# Editing an antibody Fv against excinuclease ABC subunit C

The antibody covers a surface of beta strands, loops and a neighboring helical region on excinuclease ABC subunit C from Algoriphagus. This surface mixes exposed hydrophobic side chains with charged ones. All structures and binding effects described here are predicted by computation, and none is measured.

Target sequence, possibly a single domain of the protein: MPCYFYILYSTKLDKFYVGHTCEDLGERVRKHLTNHQGFTSKAKDWELVYFEEYNDKKEAFSRERQVKSWKSKKRIKELIESKS

Starting Fv: VH: EVQLQQSGPELVKPGASVKMSCKASGYTDEDDHFNWVKQSHGKSLEWIGRIHLSPDFKFYNQKFKGKATLTVDKSSRTAHMELRSLTSADSALYFCVRQPQYDNGALAYWGQGTTVTVSS VL: DILLTQSPAILSVSPGERVSFSCRASQSIFNYLHWYQQRTNGSPRLVIKYATTLNSGIPSRFSGSGSGTDFTLSINSVESEDIADYYCQQSLLIPRTFGGGTKLEIK

Folding the sequences together gives this model.
């Protein structure tokens, strides 16, 4: 079952959310949009802007930690733009 | 009801630039996105990119980077697209499309289109 | 980029018949698939969003099904006003991409 590293963007908040999941990615994003708790509950315009597929949860989680460690919107934007 | 009014048709020479506009009217959520779509030969649809009124954050289809530049004027709720270095391949119908913030990538409201004709 | 392949290029049916439009994605796009109708000289109109959800103002004879890579738009009893080109579009990834379209003709 594939796992995913993914990035959401909210234009309203001008913020990125970084996560991973081994669930269906479509369902995971829908949960963020209907979530009444947590960081993503602060907006309704979260949109998937980037993902990478992995065979292993450990790899997807490791990628999430790496990108979070950047603490840099600029680097996240560069990542999204380099792939798209 | 939301309406998108696009600027009129453009007949231009190769090598020139053209800047078209799209003005949103009617009530909408303030955080909607403006998307641009090219339709060639009355059938082929290509997504060019999108831009939000504020902040000025843009996504481009890489195919159109360097060709298209998206901007917005939030005070007038008007989006603009400039196409540069025009060739006959740029002759097409260009749609402005509004994406409601709660519909991830579903293109709900379409303008009437702006025809660009590049004459040789 | 995610490729969407629509088939057939042309559907020709009699009024009142059921018709189905096919869209296949080059990779799983889950339910991030939307359908549009474009009449001659008109702008595209959103018909189905998220594979199965009927957009507001669209007649109930339209329906959508599928997920992953295989998607279908159906009209259960075709009317003359349904003559149009139909497009699928994915919104999982940037750039957004469209299928090549299927033309519906009425005999």
């Amino acid at each position: 079952m594939p796992c995913y590293f993914y990035i959401l963007y909210s234009t309203k908040l001008d913020k990125f959310y970084v996560g991973h999941t081994c669930e269906d990615l479509g369902e995971r994003v829908r949960k963020h949009l209907t979530n009444h708790q947590g960081f993503t509950s602060k907006a309704k315009d979260w949109e998937l802007v980037y993902f990478e597929e992995y065979n292993d949860k450990k790899e997807a989680f490791s990628r999430e930690r790496q990108v979070k460690s950047w603490k840099s919107k600029k680097r996240i934007k560069e990542l999204i733009e380099s792939k798209s | 009801e939301v309406q998108l009014q696009q600027s009129g048709p453009e007949l231009v020479k190769p090598g020139a630039s053209v800047k078209m506009s799209c003005k949103a009217s009617g009530y909408t959520d303030e955080d909607d996105h403006f998307n641009w779509v090219k339709q060639s030969h009355g059938k082929s649809l290509e997504w060019i990119g999108r831009i939000h009124l504020s902040p000025d954050f843009k996504f481009y289809n890489q195919k159109f980077k360097g060709k298209a530049t998206l901007t917005v004027d939030k005070s007038s709720r008007t989006a603009h697209m400039e196409l540069r270095s025009l060739t006959s391949a740029d002759s097409a119908l260009y749609f402005c499309v509004r994406q409601p913030q709660y519909d991830n990538g579903a293109l709900a409201y379409w303008g009437q289109g702006t025809t660009v004709t590049v004459s040789s | 980029d995610i490729l969407l392949t629509q088939s057939p290029a042309i559907l020709s049916v009699s009024p009142g018949e059921r018709v189905s439009f096919s869209c296949r994605a080059s990779q799983s796009i889950f339910n991030y698939l939307h359908w549009y109708q474009q009449r001659t000289n008109g702008s595209p109109r959103l018909v189905i969003k998220y594979a199965t959800t009927l957009n507001s103002g669209i007649p109930s004879r339209f329906s959508g099904s599928g997920s992953g890579t295989d998607f279908t738009l159906s009209i259960n009893s075709v009317e003359s006003e349904d003559i149009a080109d139909y497009y699928c579009q994915q919104s999982l990834l940037i750039p957004r991409t469209f299928g090549g379209g299927t033309k519906l003709e009425i005999k």

Numbering runs sequentially along each chain, with antibody residues labeled heavy or light. At the start, heavy Arg50 and light Arg96 form salt bridges with target Glu47. Heavy Phe57 rests against target Tyr9, Phe16 and Lys77, while light Leu92 and Leu93 meet target Leu48 and Phe51. Each trial is compared with the current lead, initially the starting Fv.

## Trial 1: light Phe30 to Asn

Changing light Phe30 to Asn in CDR-L1 is predicted to stabilize the complex. The phenyl ring lies across target Asp24, Leu25 and Gly26. Asn keeps the Gly26 contact and hydrogen-bonds to target Glu27. Light Ser28 also gains a hydrogen bond to target Asp24, while heavy Gln99 loses one to target Glu47. This acidic edge may suit a smaller residue better than an aromatic ring. The edit is carried forward.

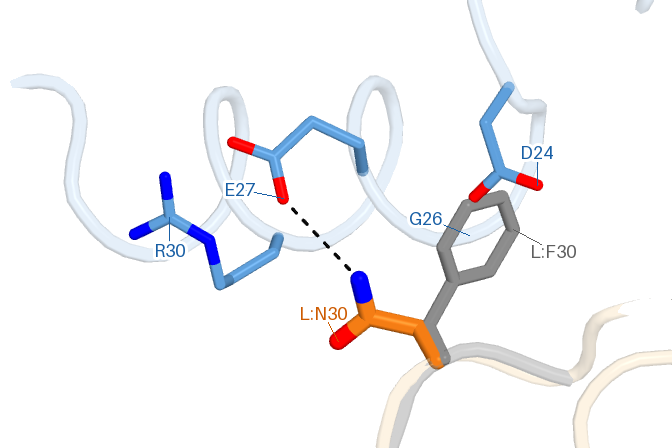
Light Phe30 (gray) to Asn (orange) beside target Asp24, Gly26, Glu27 and Arg30 (blue), with the old binder laid onto the new pose. Here and below, any dashes link polar atoms that lie close in one sampled model; the text goes by what most predictions agree on, which may be fewer bonds.

## Trial 2: heavy Gln99 to Asn and light Leu92 to Pro

Together, heavy Gln99 to Asn in CDR-H3 and light Leu92 to Pro in CDR-L3 are computed to be unfavorable. Gln99 only grazes target Glu47, and the shorter Asn has no consistent contact. Pro92 keeps target Leu48 and adds Phe51 and a backbone hydrogen bond with Tyr50, but gives up Gly26. Light Asn30 also leaves target Gly26, and heavy His52 and Phe57 lose contacts, suggesting a shifted fit. The cost cannot be assigned to either edit, and both are dropped.

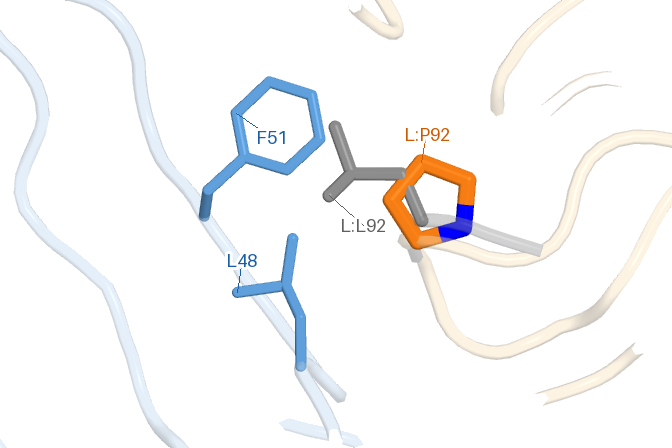
Light Leu92 to Pro near target Leu48 and Phe51, with the old binder laid onto the new pose.

## Trial 3: heavy Phe57 to Ser

Heavy Phe57 to Ser, in CDR-H2, leaves predicted binding about the same. The ring touches target Tyr9, Phe16, Lys77, Ile80 and Glu81, whereas Ser reaches only Tyr9. Neighboring contacts rearrange: heavy Phe59 trades target Ile80 for Tyr9, heavy Gln62 meets target Ser84, and heavy His52 loses contacts. These shifts do not clearly explain why so much packing is dispensable. Phe57 stays.

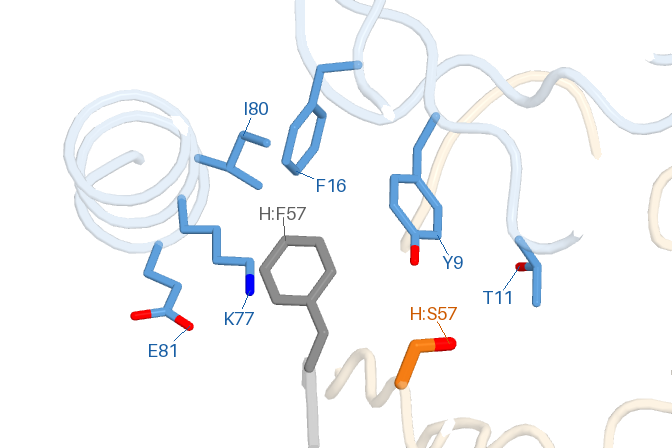
Heavy Phe57 to Ser among target Tyr9, Phe16, Lys77, Ile80 and Glu81.

## Trial 4: light Tyr32 to Phe

With light Tyr32 changed to Phe in CDR-L1, the Fv is predicted to bind better. Tyr contacts only target Val29, but Phe lies along the helix against Gly26, Val29, Arg30 and Leu33. Light Leu92 also reaches target Val29, although heavy His52 and Tyr102 lose contacts. Removing the hydroxyl probably lets the ring settle onto this largely nonpolar face without burying a polar group. Phe32 joins the current lead.

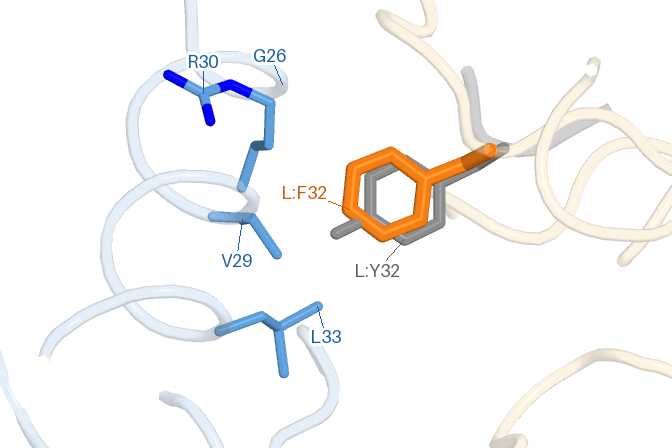
Light Tyr32 to Phe beside target Gly26, Val29, Arg30 and Leu33.

## Trial 5: heavy Ser54 to Leu

Replacing heavy Ser54 with Leu in CDR-H2 is computed to be neutral. Both side chains merely brush target Thr11, so the added hydrophobic bulk apparently finds nothing to cover. The edit is not kept.

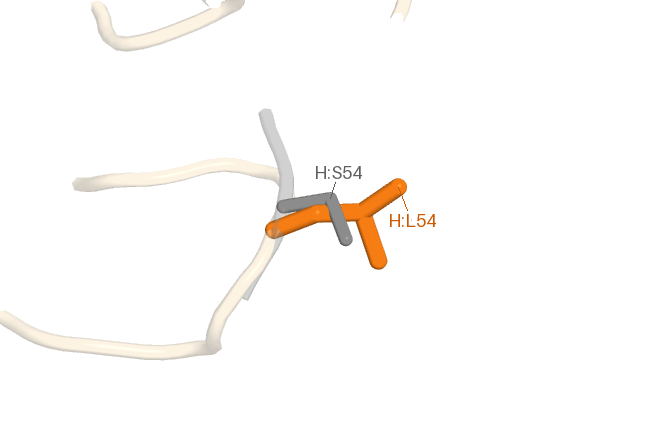
Heavy Ser54 to Leu, with no target residue close enough to be drawn.

## Trial 6: light Leu92 to Asn

Light Leu92 to Asn is predicted to destabilize the complex severely. Leu sits against target Gly26, Val29 and Leu48, spanning helix and strand. The Asn variant cannot be placed reliably on the target, so its contacts are unknown. Because the side chains are similar in size, the likely problem is a polar amide at a hydrophobic junction. The current lead retains Leu92.

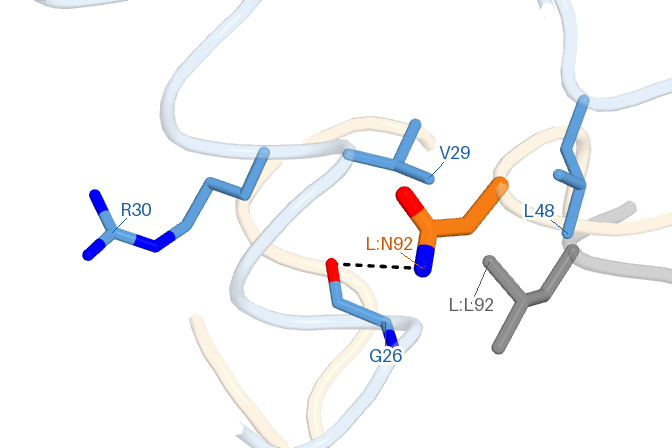
Light Leu92 to Asn with target Gly26, Val29, Arg30 and Leu48.

## Trial 7: light Asn31 to Asp

The CDR-L1 edit light Asn31 to Asp is computed to be favorable. Asn makes no lasting contact, while Asp forms a salt bridge with target Arg30. Their shapes are nearly identical, so the negative charge is the probable source of the gain, which comes despite light Asn30 losing its hydrogen bond to target Glu27. Asp31 is carried forward.

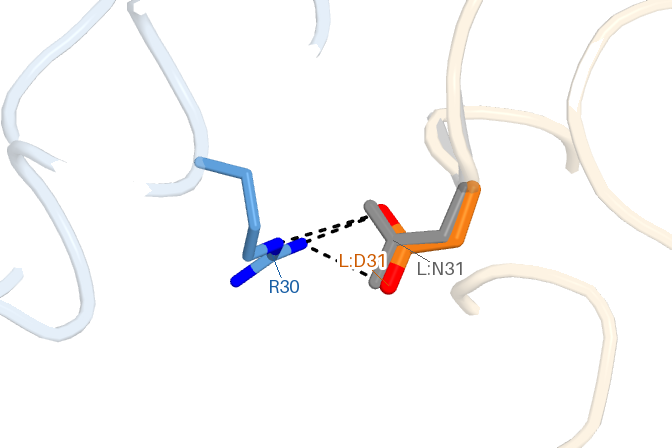
Light Asn31 to Asp beside target Arg30.

## Trial 8: heavy Asn104 to Pro and light Leu93 to Val

Combining heavy Asn104 to Pro in CDR-H3 with light Leu93 to Val in CDR-L3 is predicted to stabilize the complex. Asn104 touches target Asp45 and hydrogen-bonds to the backbone of Trp46. Pro gives up that bond and rests against Asp45 and Glu47. Val93 preserves Leu's contact with target Phe51, while heavy His33 loses its hold on target Thr11. Compact nonpolar side chains may fit these sites better, but neither edit can be credited alone. Both enter the current lead.

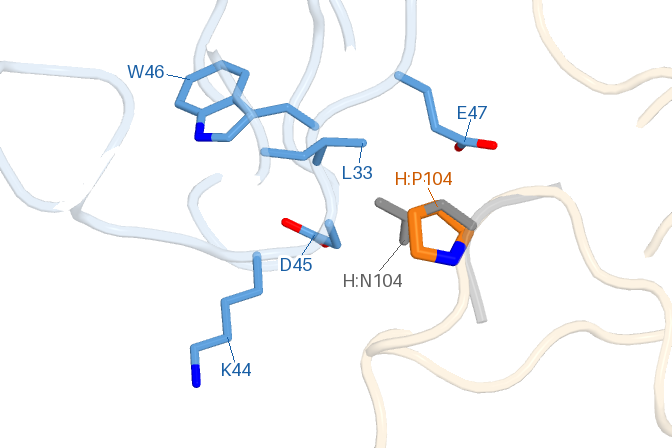
Heavy Asn104 to Pro near target Lys44, Asp45, Trp46 and Glu47.

## Trial 9: heavy Asp31 to Tyr and light Phe32 to Tyr

An Fv carrying heavy Asp31 to Tyr in CDR-H1 and light Phe32 to Tyr is predicted to bind far worse. Heavy Tyr31 keeps the contacts with target Thr11 and Lys12 and adds a hydrogen bond to Asp45. Light Tyr32 holds target Arg30 but loses Gly26, Val29 and Leu33. Trial 4 makes the restored hydroxyl a likely contributor, though the heavy edit may add to the cost. Neither is kept.

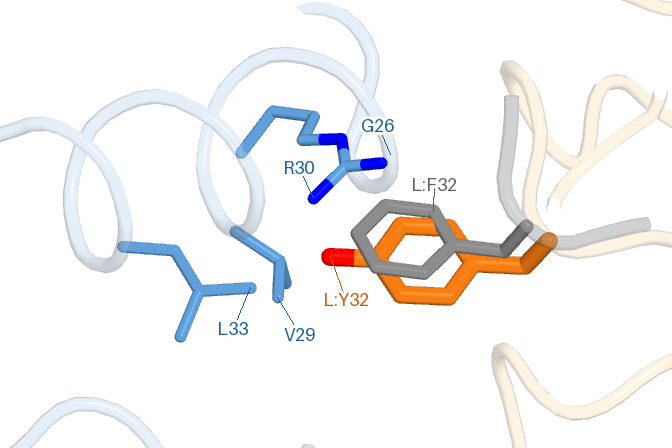
Light Phe32 to Tyr beside target Gly26, Val29, Arg30 and Leu33.

## Trial 10: heavy Asp31 to Asn

Changing heavy Asp31 to Asn makes little difference to predicted binding. Asp touches target Thr11 and Lys12, and Asn has no persistent contact. Neither the charge nor this peripheral packing seems to contribute much, despite the nearby lysine. Heavy Asp31 remains.

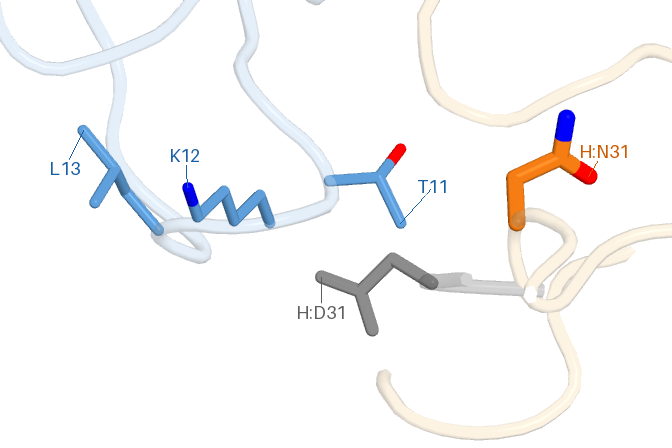
Heavy Asp31 to Asn near target Thr11, Lys12 and Leu13.

## Trial 11: light Asn30 to Gly

Light Asn30 to Gly is computed to be neither favorable nor unfavorable. Asn sits against target Gly26, whereas Gly only skims Asp24 and Gly26. The amide is apparently dispensable here, so the gain in trial 1 may owe more to removing Phe than to adding Asn. The current lead keeps Asn30.

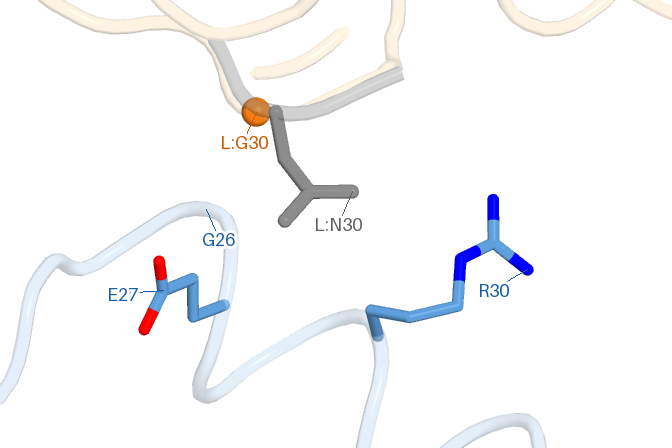
Light Asn30 to Gly near target Gly26, Glu27 and Arg30.

## Trial 12: light Ile94 to Leu

Swapping light Ile94 for Leu in CDR-L3 has no clear effect on the predicted stability of the complex. Both isomers contact target Val49, suggesting that this exposed strand residue accepts either branching pattern. Ile94 stays.

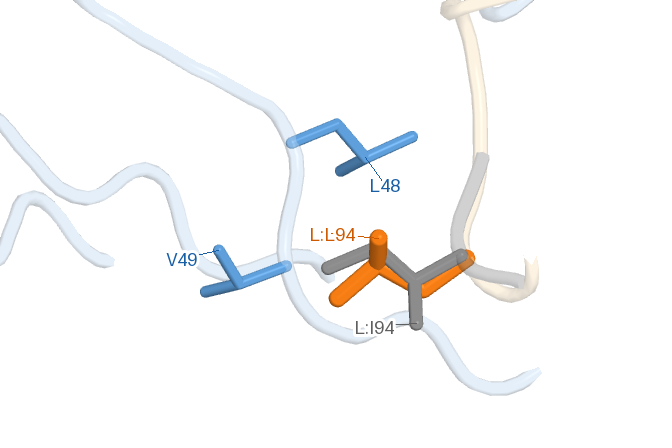
Light Ile94 to Leu beside target Leu48 and Val49.

## Trial 13: heavy Tyr102 to His

With heavy Tyr102 changed to His in CDR-H3, the Fv is predicted to bind about as well. Tyr leans on target Lys44, which the smaller ring hardly reaches. Heavy Gln101 gains a contact with target Lys12, so either this compensates or the Lys44 contact is worth little. The edit is set aside.

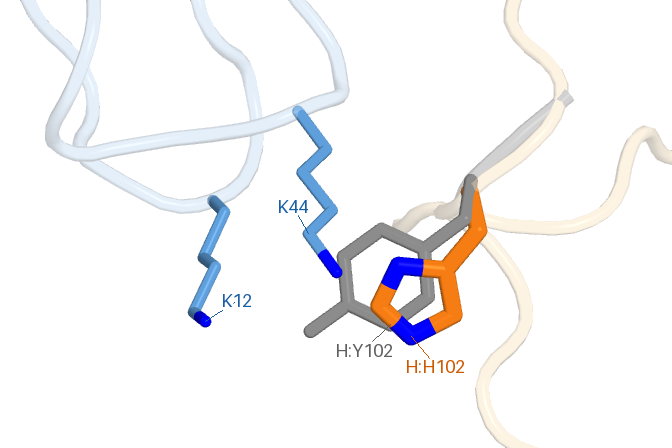
Heavy Tyr102 to His near target Lys12 and Lys44.

## Trial 14: heavy Tyr102 to Gln

Heavy Tyr102 to Gln is computed to be neutral. Gln loses the contact with target Lys44, and nothing is gained elsewhere. Together with the His variant, this suggests that a ring against this loop lysine adds little. Tyr102 is retained.

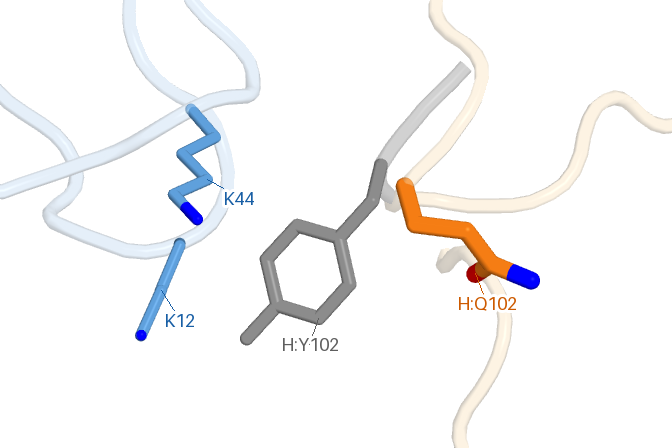
Heavy Tyr102 to Gln near target Lys12 and Lys44.

## Trial 15: heavy Pro104 to Val

Predicted binding holds steady when heavy Pro104 is changed to Val. Both residues lie against target Asp45 and Glu47. Heavy His33 regains its packing and hydrogen bond with target Thr11, while heavy Gln99 loses a hydrogen bond to target Glu47. Proline's backbone constraint therefore seems unnecessary. Pro104 stays.

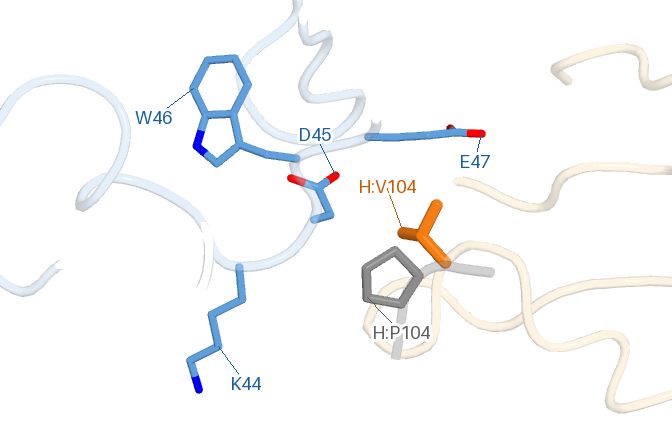
Heavy Pro104 to Val with target Lys44, Asp45, Trp46 and Glu47.

## The resulting design

The best design is the lead from trial 8, which is predicted to bind far better than the starting Fv, with a confidently modelled interface. It carries light Phe30 to Asn, Asn31 to Asp, Tyr32 to Phe and Leu93 to Val, plus heavy Asn104 to Pro.

Final Fv: VH: EVQLQQSGPELVKPGASVKMSCKASGYTDEDDHFNWVKQSHGKSLEWIGRIHLSPDFKFYNQKFKGKATLTVDKSSRTAHMELRSLTSADSALYFCVRQPQYDPGALAYWGQGTTVTVSS VL: DILLTQSPAILSVSPGERVSFSCRASQSINDFLHWYQQRTNGSPRLVIKYATTLNSGIPSRFSGSGSGTDFTLSINSVESEDIADYYCQQSLVIPRTFGGGTKLEIK

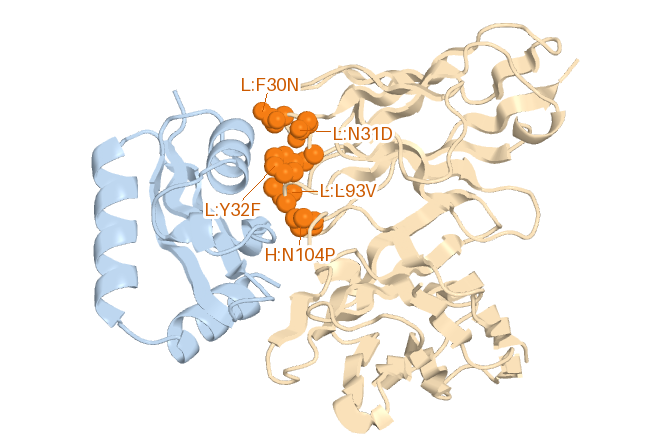
The final complex, with the target pale blue, the binder pale orange and side chains that differ from the start as orange spheres.

## What this target wants from a binder

The predictions favor nonpolar coverage of target Gly26, Val29, Leu33 and Leu48, supplied by light Phe32 and Leu92. Next to this patch they favor a carboxylate at light 31 for target Arg30, and a small residue such as Asn or Gly at light 30. They disfavor a hydroxyl on the ring at light 32 and, most sharply, a polar amide at light 92.

Along the strand, the favored design pairs target Glu47 with heavy Arg50 and light Arg96, although no trial tests those salt bridges. Aliphatic residues at light 93 and 94 cover target Phe51 and Val49, and either Pro or Val serves at heavy 104.

Heavy 54, 57 and 102 tolerate the substitutions tried, as heavy 31 does Asn, without predicted gain. Even the broad packing of heavy Phe57 appears replaceable, so the predictions favor preserving the light-chain fit against the helix above adding contacts at the rim.